# Variants of a nanobody against a Tylenchomorpha glutaredoxin domain-containing protein

The target was a glutaredoxin domain-containing protein from Tylenchomorpha.

Target sequence: MGAAESKLSEKVDEKGIKKEIGECPVVIYTKSECGYCKMAKDLLEKERINYREHELGHLQREDPETYQKRVNGLVYITRHKTMPQVFICESFIGGFTELNKLAQEGKLKEEISRSNSSSIYWHHHSSFSNSC

Starting nanobody, numbered sequentially along the chain: QVQLQESGGGLVQPGGSLRLSCAASGFTFSESPMYWVRQAPEKGLEWVSVILAYSGKTYYADSVKGRFTVSRDNAKNTLYLQMNSLKPEDAAQYYCAKYLILGLSDRKLVRGQGTQVTVSS

Predicted complex (target, then binder):
Amino acid sequence: MGAAESKLSEKVDEKGIKKEIGECPVVIYTKSECGYCKMAKDLLEKERINYREHELGHLQREDPETYQKRVNGLVYITRHKTMPQVFICESFIGGFTELNKLAQEGKLKEEISRSNSSSIYWHHHSSFSNSC
Amino acid sequence: QVQLQESGGGLVQPGGSLRLSCAASGFTFSESPMYWVRQAPEKGLEWVSVILAYSGKTYYADSVKGRFTVSRDNAKNTLYLQMNSLKPEDAAQYYCAKYLILGLSDRKLVRGQGTQVTVSS
């Protein structure tokens, strides 16, 4: 498993992404100045769905090497380059277009309830909480 | 081919316990979130529990929370459900399940043949 696997792990943070997508029933990856990212978050908040956000734009400025490894990890797992990237119970569902389609079809809460009861039964507050 | 084989069901009295098992093959078990679902007569399929693959976090339907415990053994490709303090309303056919990902926003729940849990006084 020599140099090729070692070189891949230096460029691709697959393990870090896998750990993160399991932190919460809904996990979203976003970037700076991203209209679809804001729309996805607004949709989740309008539906009163708890989610964990990993915003990568600050990392691009502060640690570009780590940023690139994390983006490479996302692309390795999802085969998609664009943001946002939305996961439900570790399963990639897509970006805003796909999230919005689920919401329009009335299936978003069904997907969440099949995967996590906590986002359906949060404490009846209008404010959103990042705790899962 | 995904294959899921449930076992461990049976007849218990209210307040009793059962441990269900699910033998899995035909996919990378350690990378798959795994679900327990159940179906009572004349009722739809009801979600019971999930255990995530990477984090190992578990989530439960409110009706079973505190009484049921889902776990997995990745070395044995086996999913478990420990059911304690069983109630008559827990009587159902129990299935282990996983999602088969067919494409972006296109996924299908695949389950085994199930194992029957009956709770009677």
């Amino acid at each position: 498993m020599g140099a090729a696997e070692s070189k891949l792990s230096e460029k691709v943070d697959e393990k870090g992404i896998k750990k993160e997508i399991g932190e919460c029933p809904v996990v979203i990856y976003t970037k700076s100045e991203c209209g679809y990212c804001k729309m996805a978050k607004d949709l989740l908040e309008k539906e009163r769905i708890n989610y964990r956000e990993h915003e990568l734009g600050h990392l691009q400025r502060e640690d570009p090497e780590t940023y690139q490894k994390r983006v490479n990890g996302l692309v390795y797992i999802t085969r998609h380059k664009t943001m946002p990237q939305v996961f439900i119970c570790e399963s990639f569902i897509g970006g805003f277009t796909e999230l919005n389609k689920l919401a329009q079809e009335g299936k978003l809460k069904e997907e969440i309830s099949r995967s996590n009861s906590s986002s359906i039964y949060w404490h009846h507050h209008s404010s959103f909480s990042n705790s899962c | 081919q995904v294959q899921l084989q449930e076992s461990g069901g049976g007849l218990v009295q209210p307040g009793g316990s059962l441990r269900l098992s699910c033998a899995a093959s035909g996919f990378t078990f350690s990378e798959s979130p795994m679900y327990w679902v159940r179906q009572a007569p004349e009722k739809g399929l009801e979600w019971v529990s999930v255990i995530l693959a990477y984090s190992g976090k578990t989530y439960y339907a409110d009706s079973v929370k505190g009484r049921f415990t889902v776990s997995r053994d990745n070395a044995k490709n086996t999913l478990y459900l420990q059911m304690n303090s069983l109630k008559p309303e827990d009587a159902a056919q129990y299935y282990c399940a996983k999602y088969l990902i067919l494409g972006l926003s296109d996924r299908k729940l695949v389950r085994g043949q199930g194992t029957q849990v009956t709770v009677s006084s």

All structures and binding effects described here were computed, and none was measured experimentally.

## V50→K

The first variant carried V50→K in CDR2, where valine had only grazed target S115. After this mutation, the binder showed a large loss in predicted affinity relative to the starting design, which remained the baseline. The complex could not be modelled reliably, but a long, charged side chain may have been hard to accommodate here.

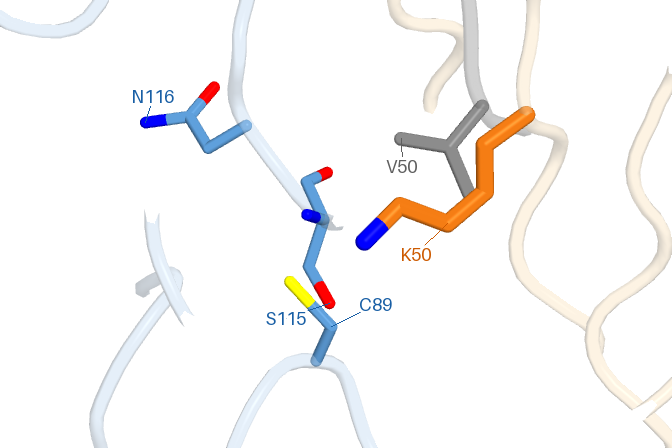
V50→K is shown with the old side chain in gray, the new one in orange, and target C89, S115 and N116 in blue. These views use one predicted model apiece and draw its polar contacts as dashes; the text goes by what most predictions agree on, which may be fewer bonds.

## Y35→W and S105→N

Y35→W enlarged a CDR1 residue in marginal contact with target C89 and R114, while S105→N replaced a CDR3 serine lying against target E98. The pair was likely a setback for binding and was dropped. No dependable structure emerged, and either larger side chain could have been responsible.

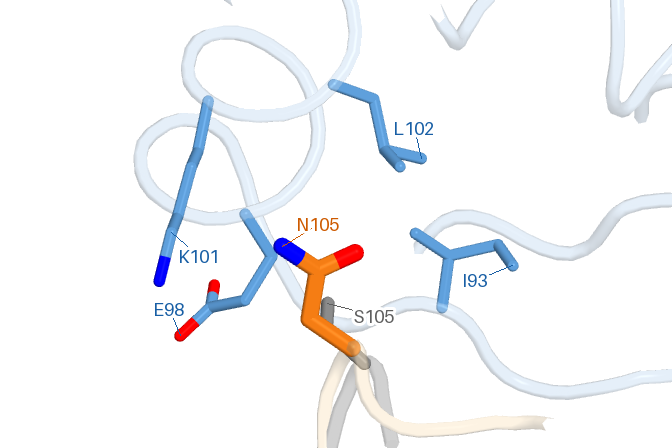
S105→N is shown beside target I93, E98, K101 and L102.

## P33→L and S105→R

P33→L removed a CDR1 proline that brushed target C89 and E90, and S105→R replaced the serine next to target E98. With the binder so altered, its predicted grip was greatly loosened, and the baseline stood. The binding geometry was uncertain. Any attraction between arginine and the glutamate may have been outweighed by its bulk or by loss of the proline's rigidity.

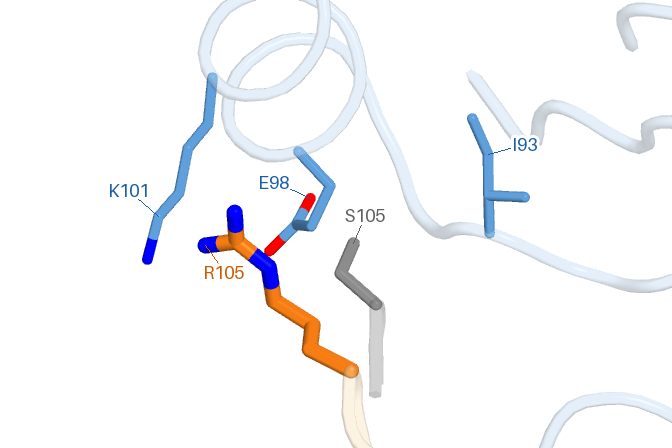
S105→R is overlaid on the baseline pose near target I93, E98 and K101.

## S105→A

S105→A alone removed the hydroxyl from the serine against target E98. In its presence, modelled binding appeared enhanced, and the variant became the baseline. Alanine kept the E98 contact, and its backbone formed a hydrogen bond with the backbone of target I93. A small, nonpolar side chain probably let the two main chains approach without burying a polar group.

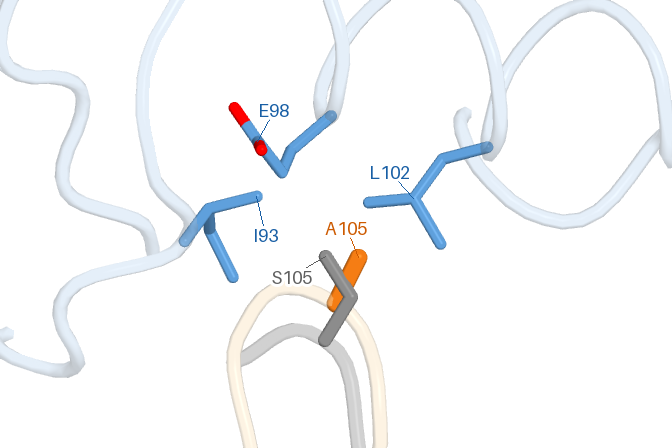
S105→A is shown with target I93, E98 and L102.

## L52→F

L52→F put an aromatic ring in CDR2, where leucine rested on target C89 and E90. As a result, predicted affinity was neither clearly gained nor lost, and leucine was retained. Phenylalanine also reached target G22, but the binder shifted and its framework residue W47 lost contact with target S115. These changes may have offset each other.

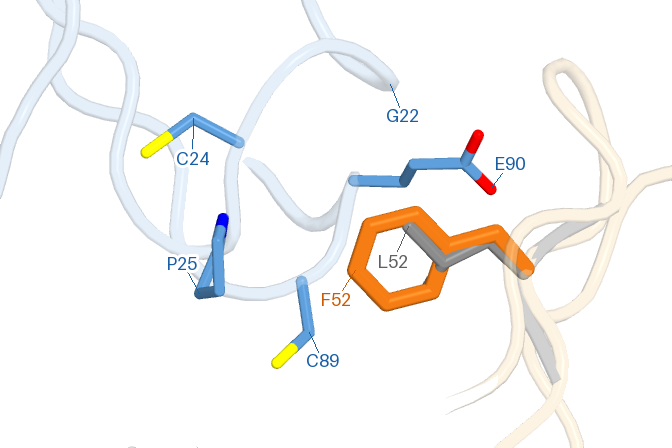
L52→F is shown among target G22, C24, P25, C89 and E90.

## S55→T and I101→D

S55→T in CDR2 was combined with I101→D in CDR3. The serine had lain against target G22 and hydrogen-bonded to its backbone and to target E90, whereas the isoleucine had no persistent partner on the target. After both mutations, the binder showed a gain in predicted affinity over the baseline, and both were carried forward.

Threonine kept the G22 interactions and the bond from its own backbone to E90, but lost the side-chain bond to E90. Binder R107 gained contact with target I93, while binder D101 made no lasting contact. The branched threonine may have steadied its loop, or aspartate may have suited a position outside the interface; their contributions could not be separated.

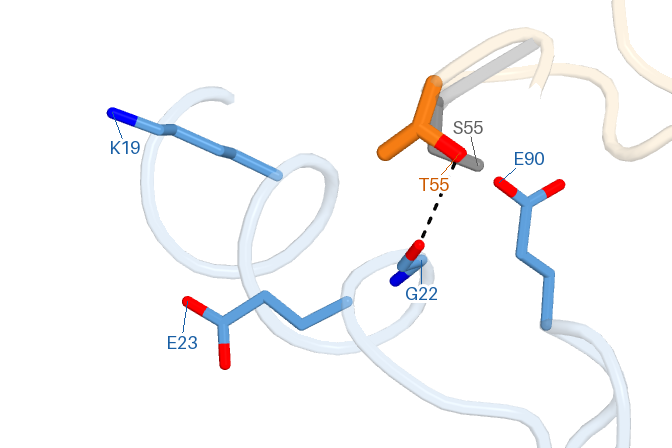
S55→T is shown with target K19, G22, E23 and E90.

## L52→T and Y99→K

L52→T shortened the side chain covering target G22, C89 and E90. Y99→K replaced a CDR3 tyrosine that lay against target E111 and hydrogen-bonded to it and to target R114. Together they were predicted to be a severe setback, and neither was kept. The binder could not be placed with confidence, although losing the leucine's nonpolar surface or the tyrosine's ring offered plausible explanations.

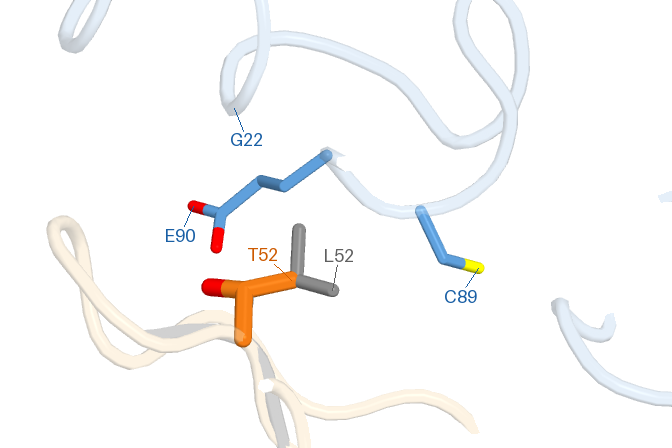
L52→T is superimposed on the baseline pose beside target G22, C89 and E90.

## Y54→D

The binder was altered by Y54→D in CDR2, where tyrosine lay across target K18, I21 and E90 and bonded to E90 through its own backbone. Its computed grip was thereby loosened sharply, and the baseline was unchanged. No trustworthy pose was obtained. Aspartate presumably gave up the ring's broad contact while bringing a negative charge close to target E90.

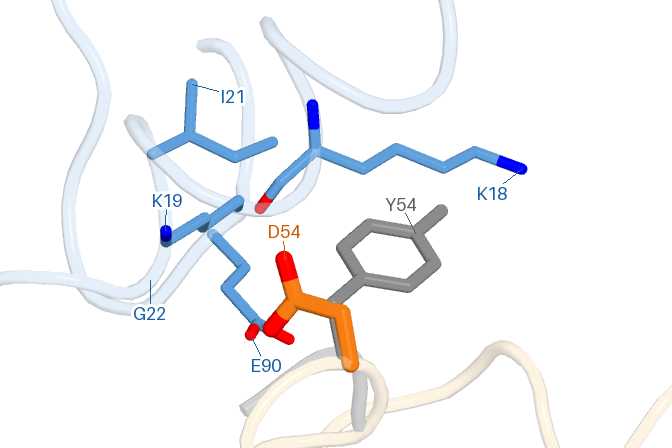
Y54→D is overlaid on the baseline pose with target K18, I21 and E90.

## L52→Y and K57→S

This variant paired L52→Y, at the leucine contacting target G22, C89 and E90, with K57→S, at a CDR2 lysine hydrogen-bonded to the backbone of target E23. In their presence, predicted binding appeared greatly diminished, and both were discarded.

Tyrosine retained the leucine's partners. Serine bonded to the backbone of target G22 instead of E23, and binder T55 lost its own bond to G22. The cost may have come from this rearrangement or from placing a tyrosine hydroxyl in a site better suited to a nonpolar group.

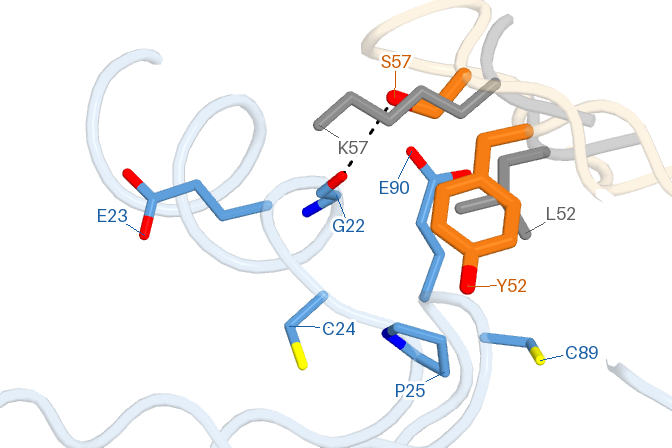
L52→Y and K57→S are shown with target G22, E23, C89 and E90.

## Y54→W

Y54→W enlarged the ring resting on target K18, I21 and E90. As a result, predicted affinity was lost, and tyrosine stayed. Tryptophan preserved those contacts and the backbone bond to E90. Elsewhere, binder V50 reached target C89, and binder Y59 bonded to the backbones of target G22 and E23, while binder T55 and K57 lost their bonds there. The larger ring seemed to force a less favorable arrangement of CDR2.

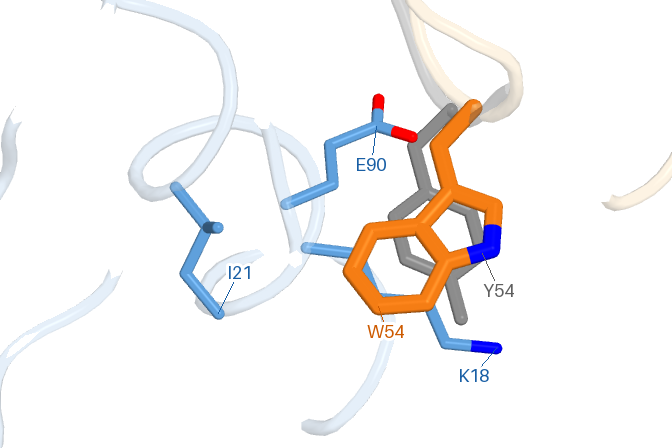
Y54→W is shown against target K18, I21 and E90.

## Y59→F

Y59→F removed the hydroxyl from a CDR2 tyrosine touching target P25, S115 and N116. After the mutation, the binder showed approximate parity in predicted affinity with the baseline, which was retained. In a shifted pose, phenylalanine contacted target C24, P25 and C132, and binder W47 parted from target S113. The hydroxyl therefore seemed dispensable, with either ring able to rest on the proline.

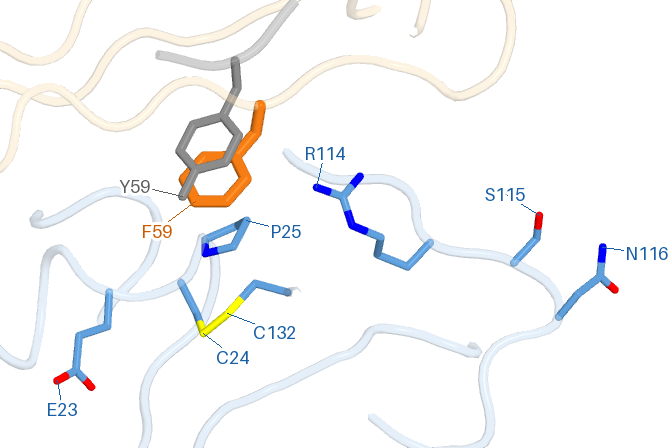
Y59→F is shown with target C24, P25, S115, N116 and C132.

## Y99→F

Y99→F made the same change at the tyrosine hydrogen-bonded to target E111 and R114. It was likely a wash for binding and was not adopted. The pose moved and the hydrogen bonds disappeared, but the ring remained against E111. Those bonds probably contributed little overall, as is common when water can satisfy the same polar groups.

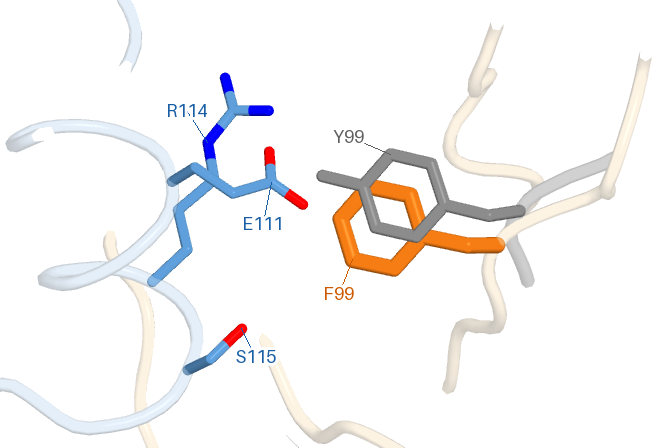
Y99→F is shown beside target E111, R114 and S115.

## A53→H

The binder was next altered by A53→H, at a CDR2 alanine whose backbone bonded to target E90. Its modelled grip was thereby loosened, so alanine remained.

Histidine kept that bond and added side-chain contact with E90, but the binder moved. New hydrogen bonds joined binder T55, K57 and L104 to target E90, G22 and K101, respectively. Meanwhile, target G22 lost its contact with binder L52 and its bond with T55, and binder W47 left target S113. The added bulk may have displaced the loop from a better fit.

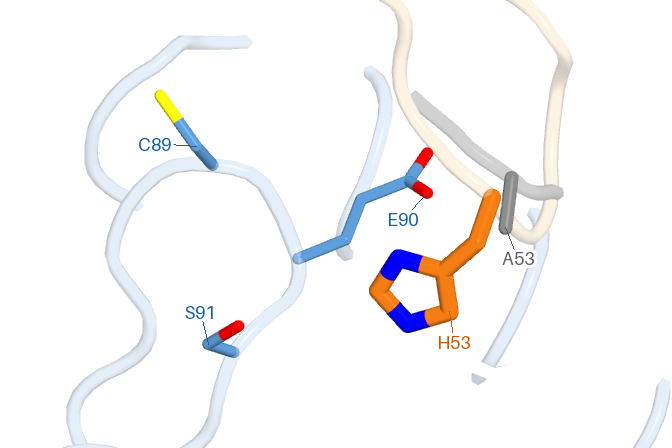
A53→H is shown with target C89, E90 and S91.

## E31→Y and T55→S

E31→Y replaced a CDR1 glutamate that only skimmed target K18 in the baseline, and T55→S restored serine where threonine engaged target G22 and E90. In the presence of both, computed binding appeared much diminished, and the baseline was kept. The new contacts could not be established. Because serine had been tolerated in earlier designs, suspicion fell on replacing the negative charge near K18 with a bulky ring, although neither mutation was tested alone.

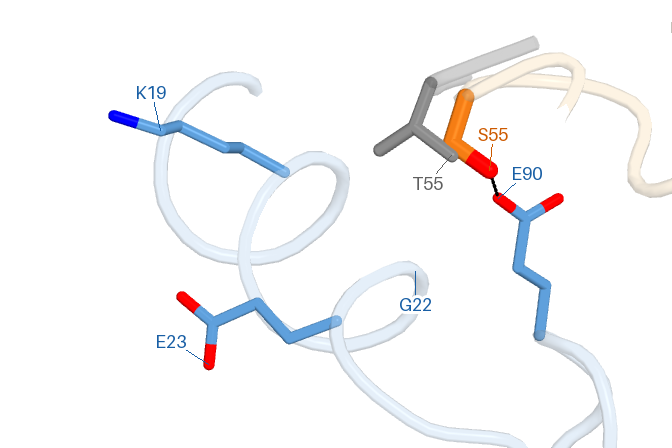
T55→S is shown near target K19, G22, E23 and E90.

## L52→F alongside T55 and D101

L52→F was made again, now in a baseline containing T55 and D101, where leucine contacted target G22, C89 and E90. As a result, predicted affinity was gained, and the variant became the baseline. Phenylalanine kept these partners and extended to target C24, while binder T55 gained contact with target K19. The ring probably filled the site more completely. Its earlier neutral result suggested that this benefit depended on T55, D101 or both.

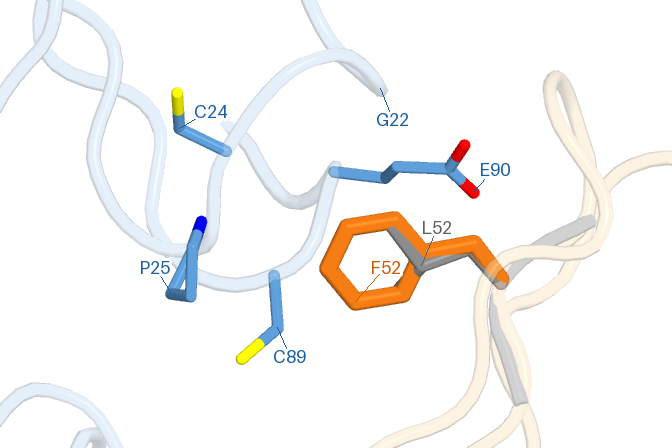
L52→F is shown with target G22, C24, P25, C89 and E90.

## The preferred design and the requirements of the target

The best design combined L52→F, S55→T, I101→D and S105→A. It was predicted to bind far better than the starting nanobody, and its interface was modelled with confidence.

Final sequence: QVQLQESGGGLVQPGGSLRLSCAASGFTFSESPMYWVRQAPEKGLEWVSVIFAYTGKTYYADSVKGRFTVSRDNAKNTLYLQMNSLKPEDAAQYYCAKYLDLGLADRKLVRGQGTQVTVSS

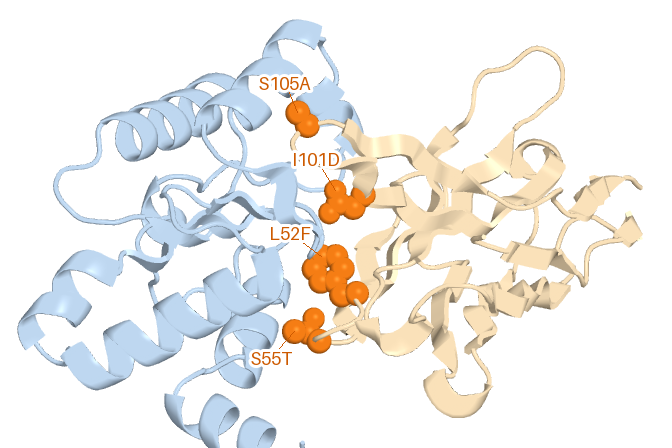
The whole final complex is shown with the target in pale blue, the binder in pale orange, and side chains that differ from the start as orange spheres.

The predictions favored an interface centered on CDR2, with the backbones of binder A53, Y54 and T55 all hydrogen-bonded to target E90. Around this arrangement they preferred a nonpolar side chain at binder position 52, ultimately phenylalanine, a small residue at 53, and tyrosine at 54 over target K18 and I21. Binder T55 and K57 held the target backbone at G22 and E23, and variants modelled without the bond from T55 to G22 consistently fared worse.

In CDR3, the predictions favored a small alanine at 105 against target E98, although its backbone bond to target I93 was not evident in the final model. Neighboring binder L104 covered target H80, F92 and E98. Salt bridges joined binder E31 to target K18 and binder R107 to target E111, though neither was probed in isolation. At binder positions 59 and 99, phenylalanine served about as well as tyrosine.

The predictions argued against lysine at binder position 50, histidine at 53, and aspartate or tryptophan at 54. Polar residues at 52 and larger ones at 105 were also suspect, but only on the evidence of paired mutations. Overall, the modelled target favored modest refinements of fit that preserved the hydrogen bonds of CDR2 over extra contacts gained at their expense.